The target is a thioredoxin from Bacillota, a small redox protein, and the binder is a 116-residue nanobody. The site comprises the target's two-cysteine motif, the adjoining helix and neighboring loops.

Target sequence: MSDKITYLTDENFESVLSGAKAAVVDFYADWCGPCMSMVSLYDQLAEEYDGKVVFCKVNTDEQKRLAIKNKVMSIPCFMFYKDGSMAERHDGTMSEVDFKKKLDAIL

Starting nanobody: QVQLQESGGGLVQAGGSLRLSCAASGNTFSIDEMGWYRQAPGKEREFVAGIDSGGTYYADSVKGRFTISRDNAKNTVYLQMNSLKPEDTAVYYCAAGLLRTFKGYWGQGTQVTVSS

The two are predicted to dock like this:
Amino acid sequence: MSDKITYLTDENFESVLSGAKAAVVDFYADWCGPCMSMVSLYDQLAEEYDGKVVFCKVNTDEQKRLAIKNKVMSIPCFMFYKDGSMAERHDGTMSEVDFKKKLDAIL
Amino acid sequence: QVQLQESGGGLVQAGGSLRLSCAASGNTFSIDEMGWYRQAPGKEREFVAGIDSGGTYYADSVKGRFTISRDNAKNTVYLQMNSLKPEDTAVYYCAAGLLRTFKGYWGQGTQVTVSS
């Protein structure tokens, strides 16, 4: 579990993302096997991109309204933000190479 | 509403094997994935293995020793646990997920105890 990850709720979602030049949001649930398979990579990338990209998570069990508002239809779902706006969305798991490609695109 | 029933837990010596089963019943048509989690005393619940239409997934600590499989006709998943170690001692929980609605269901758990 990385201390570089910001957990989002209805209360801080907009302010955190509007305040970040680049951010990525992982919509997950604890019972989601594919989500859990991404945890190590996500933590690794959060350390690697510290100071460049703000890494966030939304627990969809706790924040169902956020997931619905953002039209998340399957998990894991990764949303990439640049300058406060969603630049790209990816549903499902992702390789390290593909993940870094998308992160570099929002720098 | 989905109900999950685990079975197959017990006491086993280190190096031994156990096979856990989890049968889903109720409104099972919409289950997208099933998996196994475990919780040792004083620790948080951790992922062990999962299975969905895209394949199987394993925690690093069990990879090569544990195998998840499923019988879709029975809405049942199995966890074959080989080369068991005392650190595998935990309550093992079955989970079922409905990814489209973000709903998760959990079983009651089955105790696995691995003695040295």
């Amino acid at each position: 579990m990385s201390d570089k990850i910001t957990y989002l709720t209805d209360e801080n979602f907009e302010s955190v993302l509007s305040g970040a030049k680049a951010a990525v949001v992982d919509f997950y649930a604890d019972w989601c096997g594919p989500c859990m398979s991404m945890v190590s990579l996500y933590d690794q990338l959060a350390e690697e991109y510290d100071g460049k990209v703000v890494f966030c998570k939304v627990n969809t069990d706790e924040q169902k309204r956020l997931a619905i508002k953002n039209k998340v239809m399957s998990i894991p779902c990764f949303m990439f933000y640049k300058d406060g706006s969603m630049a790209e969305r990816h549903d499902g798991t992702m390789s390290e190479v593909d993940f870094k490609k998308k992160l570099d695109a929002i720098l | 509403q989905v109900q999950l029933q685990e079975s197959g837990g017990g006491l086993v010596q280190a190096g031994g094997s156990l096979r856990l089963s989890c049968a889903a019943s109720g409104n099972t048509f919409s289950i997208d994935e099933m998996g196994w989690y475990r919780q040792a005393p004083g620790k948080e619940r951790e992922f062990v293995a999962g299975i969905d239409s895209g394949g199987t997934y394993y925690a690093d600590s069990v990879k090569g020793r544990f195998t998840i499989s499923r019988d879709n006709a029975k809405n049942t998943v199995y966890l074959q646990m080989n080369s068991l170690k005392p650190e595998d001692t935990a309550v093992y929980y079955c989970a079922a997920g409905l990814l489209r609605t973000f709903k998760g269901y959990w079983g009651q758990g089955t105790q696995v105890t691995v003695s040295s």

Numbering is sequential along each chain, not by an antibody scheme. All structures and outcomes here are computed predictions, and nothing was measured.

At the start, framework Tyr37 of the binder lies against target Asp30 and Trp31 and hydrogen bonds to their backbone. Binder Trp106 also meets Trp31, and binder Phe47 covers target Gly33 and Met36. Each design is compared with the parent sequence, the best so far.

The first design swaps CDR2 tyrosine 57 to arginine. The tyrosine rests on target Pro34 and Ser37. The swap is disfavored by the calculation, and no reliable pose emerges. A flexible, charged side chain probably suits this small, uncharged patch poorly.

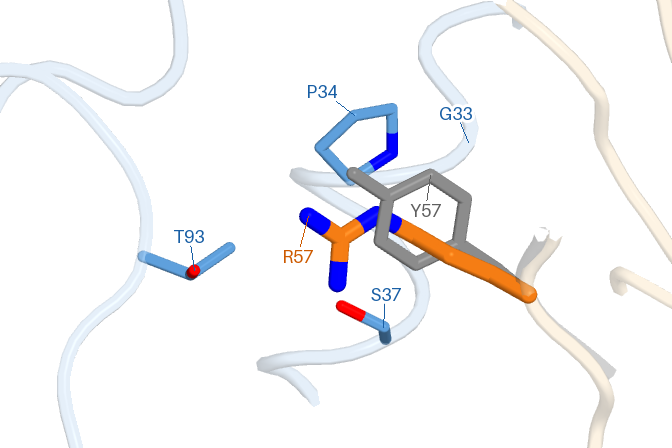
Tyrosine 57 to arginine near target Gly33, Pro34 and Ser37, with the old side chain gray, the new one orange and target residues blue. Dashes in these pictures mark polar contacts in a single prediction; some don't hold up in repeat predictions, and the text doesn't count them.

In CDR3, glycine 97, which only grazes target Trp31, is changed to leucine. Predicted affinity is far lower. The model cannot place the binder confidently, perhaps because a side chain crowds the tryptophan or restricts the loop backbone.

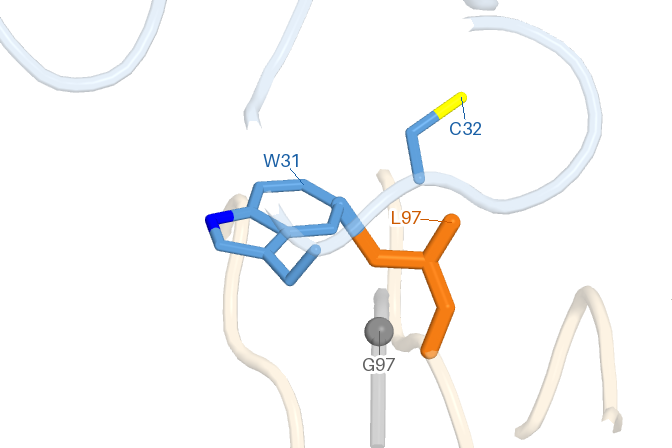
Glycine 97 to leucine, with target Trp31 and Cys32.

The next swap is CDR1 glutamate 33 to valine. The glutamate contacts target Cys32 and hydrogen bonds to the backbone of target Gly33. This design is predicted to bind better and becomes the parent sequence. The valine gives up those contacts to sit against Trp31, while binder Ala95 gains contact with Trp31 and binder Trp106 with Asp30. Nonpolar packing, with no carboxylate to bury, appears to outweigh the lost hydrogen bond.

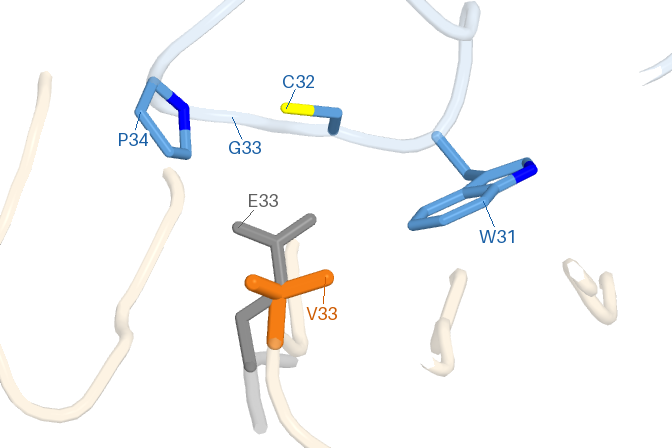
Glutamate 33 to valine, with target Trp31, Cys32, Gly33 and Pro34.

Another design takes CDR3 glycine 104, at the fringe of target Trp31, to tyrosine. It ranks much worse. Its pose is uncertain, and the ring may simply be too large for the space.

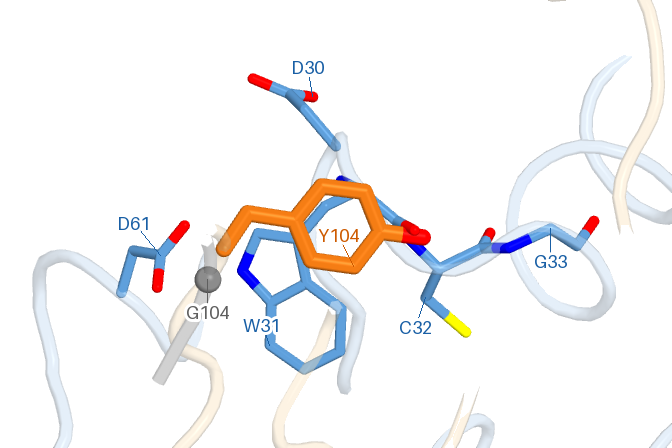
Glycine 104 to tyrosine, with target Asp30, Trp31 and Asp61.

Two CDR3 swaps come together: leucine 99 to methionine and phenylalanine 102 to leucine. In the parent sequence, the leucine contacts target Trp31, Cys32 and Ile75, and the phenylalanine contacts Thr60, Ala67, Val72 and Ile75. The calculation strongly favors the pair, and both are carried forward. Met99 meets Trp31, Ser74 and Ile75, while Leu102 retains only Thr60 and Ile75. A pliable methionine and a smaller leucine may fit better around Ile75, but neither swap can be credited alone.

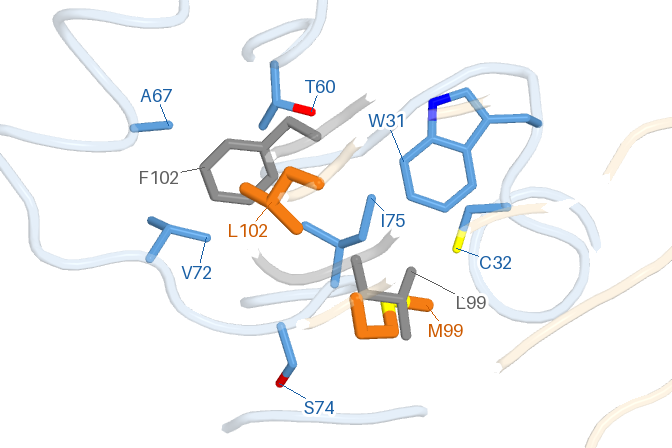
Leucine 99 to methionine and phenylalanine 102 to leucine, with target Trp31, Thr60, Ser74 and Ile75.

Glycine 97 to glutamate introduces an acid where the binder just brushes target Trp31. The design is predicted to bind far worse. No dependable pose results, suggesting that a charged side chain fits here no better than leucine.

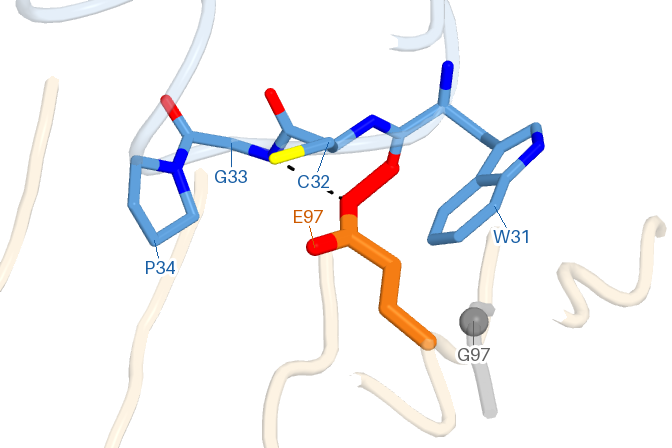
Glycine 97 to glutamate, with target Trp31, Cys32, Gly33 and Pro34.

In CDR2, aspartate 52 to proline is combined with tyrosine 57 to arginine. The aspartate makes marginal contact with target Pro34, and the tyrosine lies on Pro34 and Ser37. Predicted affinity falls sharply, and the pose is unresolved. Arginine was already disfavored in an earlier background and proline may distort the loop, but their shares cannot be separated.

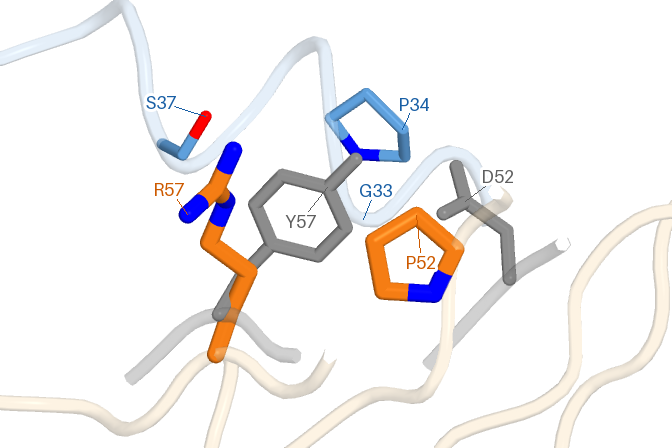
Aspartate 52 to proline and tyrosine 57 to arginine, with target Gly33, Pro34 and Ser37.

Tyrosine 57 to isoleucine replaces the ring on target Pro34 and Ser37 with a branched aliphatic group. The design ranks worse than the parent sequence. Isoleucine keeps both contacts and adds target Gly33, so the contacts do not explain the loss.

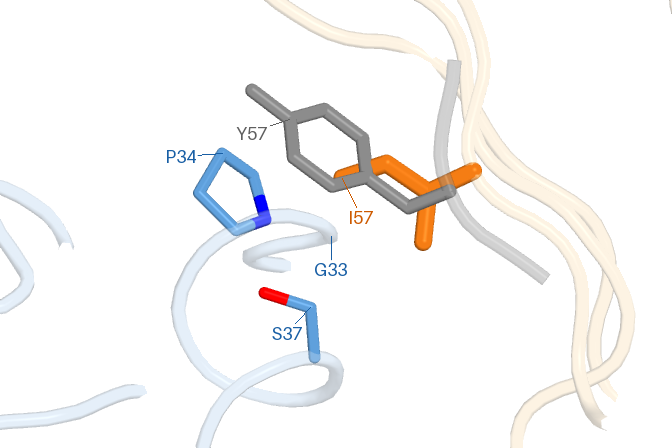
Tyrosine 57 to isoleucine, with target Gly33, Pro34 and Ser37.

Glycine 97 to serine puts a small polar side chain at the edge of target Trp31. The swap is heavily disfavored by the calculation and yields no trustworthy pose. Since serine adds little bulk, the position may need either very close approach or a backbone conformation that only glycine adopts easily.

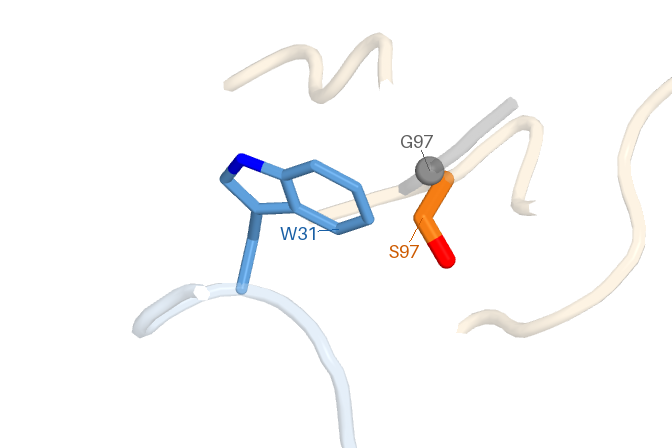
Glycine 97 to serine, with target Trp31.

CDR3 lysine 103, in slight contact with target Trp31, is swapped to phenylalanine. The predicted affinity is much lower, with no well-defined complex. The lysine may supply useful charge near target Asp61, or a ring may disturb the loop.

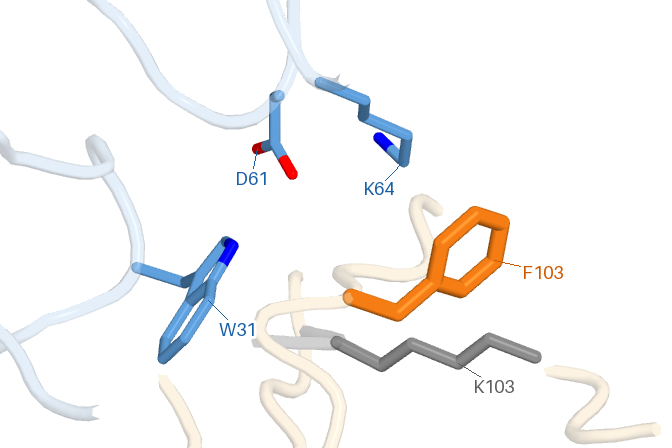
Lysine 103 to phenylalanine, with target Trp31, Asp61 and Lys64.

Glycine 97 to arginine places a long, basic side chain where the backbone skims target Trp31. This design ranks far below the parent sequence and cannot be positioned reliably. With both charges disfavored, the sign of the charge is unlikely to be the problem.

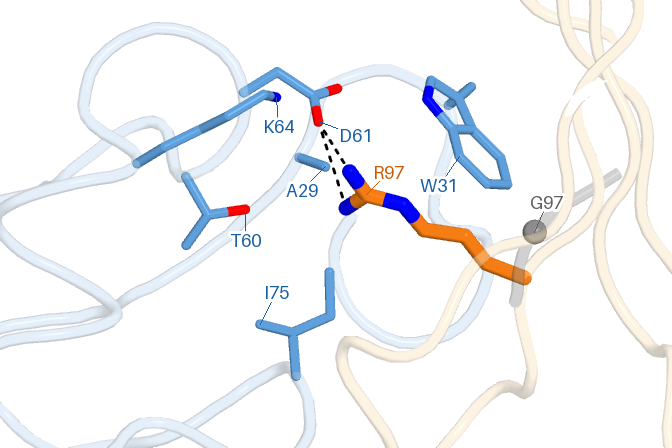
Glycine 97 to arginine, with target Trp31, Thr60, Asp61 and Ile75.

The same glycine 97, still lightly touching target Trp31, is changed to glutamine. Binding is predicted to be much worse, and the pose is in doubt. Nonpolar, polar and charged replacements all fare alike, which points to a steric or backbone requirement.

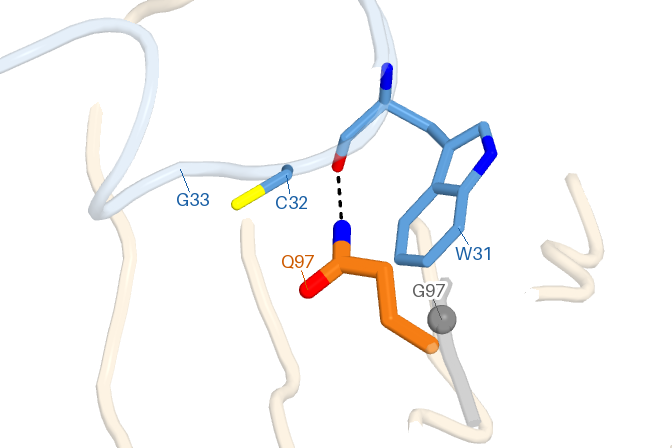
Glycine 97 to glutamine, with target Trp31, Cys32 and Gly33.

The neighboring swap, leucine 98 to asparagine, alters a CDR3 residue that has little contact with target Trp31. The calculation favors it, and it enters the parent sequence. The asparagine is just as peripheral, but binder Met99 leaves Trp31, gains target Cys32 and Pro34, and forms a backbone-to-backbone hydrogen bond with target Ile75. The benefit is probably indirect, with asparagine letting the loop settle against the target's main chain.

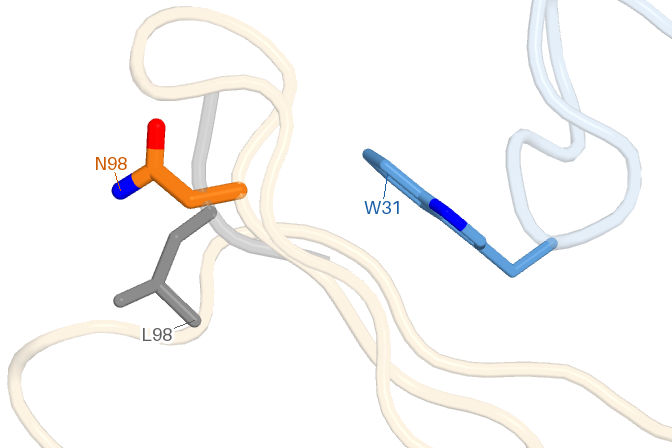
Leucine 98 to asparagine, with target Trp31.

On this parent sequence, tyrosine 57 to isoleucine is tried again, the tyrosine still resting on target Pro34 and Ser37. Predicted affinity is higher, and the swap is retained. Isoleucine touches the same two residues, so the contacts give no clear cause. Only Asn98 distinguishes this design from the earlier isoleucine design, suggesting that the fit of CDR2 depends on how CDR3 seats the binder.

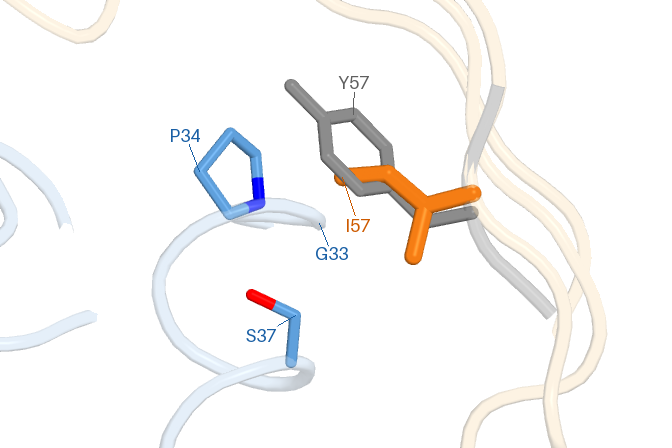
Tyrosine 57 to isoleucine, with target Gly33, Pro34 and Ser37.

Lysine 103 to arginine keeps the positive charge at the margin of target Trp31. The design ranks about the same, and lysine stays. Arginine makes similarly slight contact, consistent with a position that accepts a flexible, basic side chain more readily than an aromatic one.

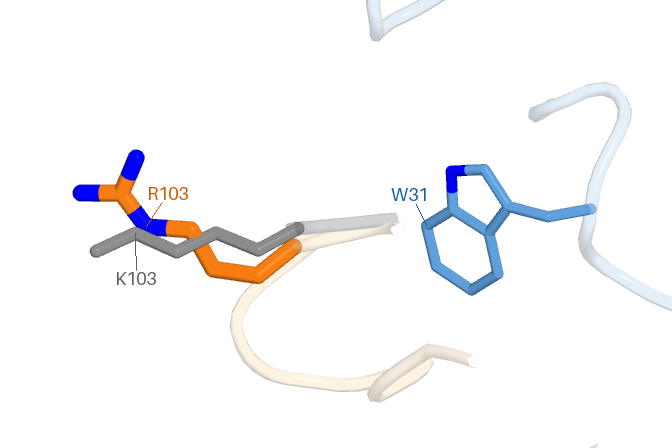
Lysine 103 to arginine, with target Trp31.

A further CDR3 design pairs alanine 96 to threonine with leucine 102 to asparagine. The alanine scarcely reaches target Trp31, whereas the leucine sits against Thr60 and Ile75. The pair is predicted to bind far worse, with no credible pose. Asparagine may forfeit hydrophobic packing and threonine may crowd the loop, but neither is tested alone.

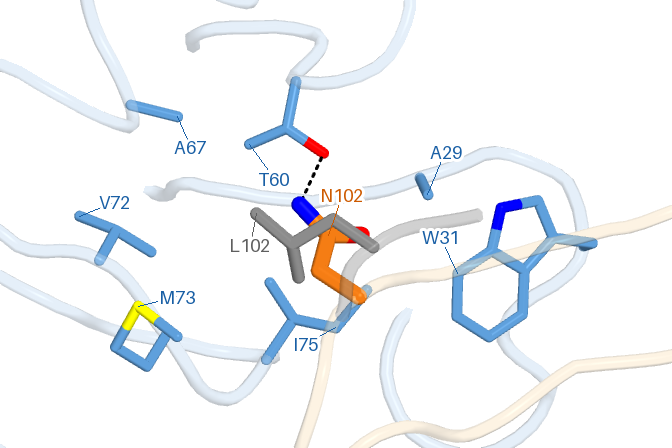
Alanine 96 to threonine and leucine 102 to asparagine, with target Trp31, Thr60, Val72 and Ile75.

The best design carries five swaps: glutamate 33 to valine, tyrosine 57 to isoleucine, leucine 98 to asparagine, leucine 99 to methionine and phenylalanine 102 to leucine. It ranks far better than the starting nanobody, and its interface is modelled with confidence.

Final sequence: QVQLQESGGGLVQAGGSLRLSCAASGNTFSIDVMGWYRQAPGKEREFVAGIDSGGTIYADSVKGRFTISRDNAKNTVYLQMNSLKPEDTAVYYCAAGNMRTLKGYWGQGTQVTVSS

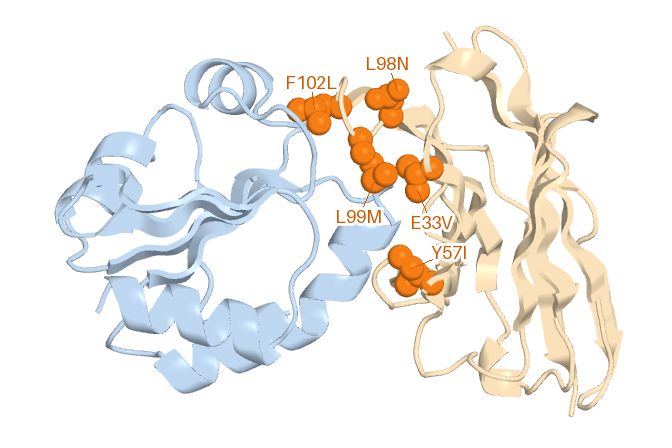
The final complex, with the target pale blue, the binder pale orange and side chains that differ from the start as orange spheres.

For this target, the predictions favor a largely nonpolar surface around Trp31, formed by binder Val33, Tyr37, Ala95 and Trp106, with Tyr37 hydrogen bonding to the target backbone and Phe47 covering target Gly33 and Met36. Of these positions, only 33 was varied. Around target Ile75, they favor the aliphatic pair Met99 and Leu102, with Asn98 apparently helping Met99 make its backbone hydrogen bond. Target Pro34 and Ser37 suit an uncharged, hydrophobic residue at binder position 57, where isoleucine outranks tyrosine only alongside Asn98.

The predictions favor keeping glycine at binder positions 97 and 104 and a basic residue at 103. They disfavor every side chain tried at 97, an aromatic ring at 103 or 104, arginine at 57 with or without proline at 52, and threonine at 96 combined with asparagine at 102.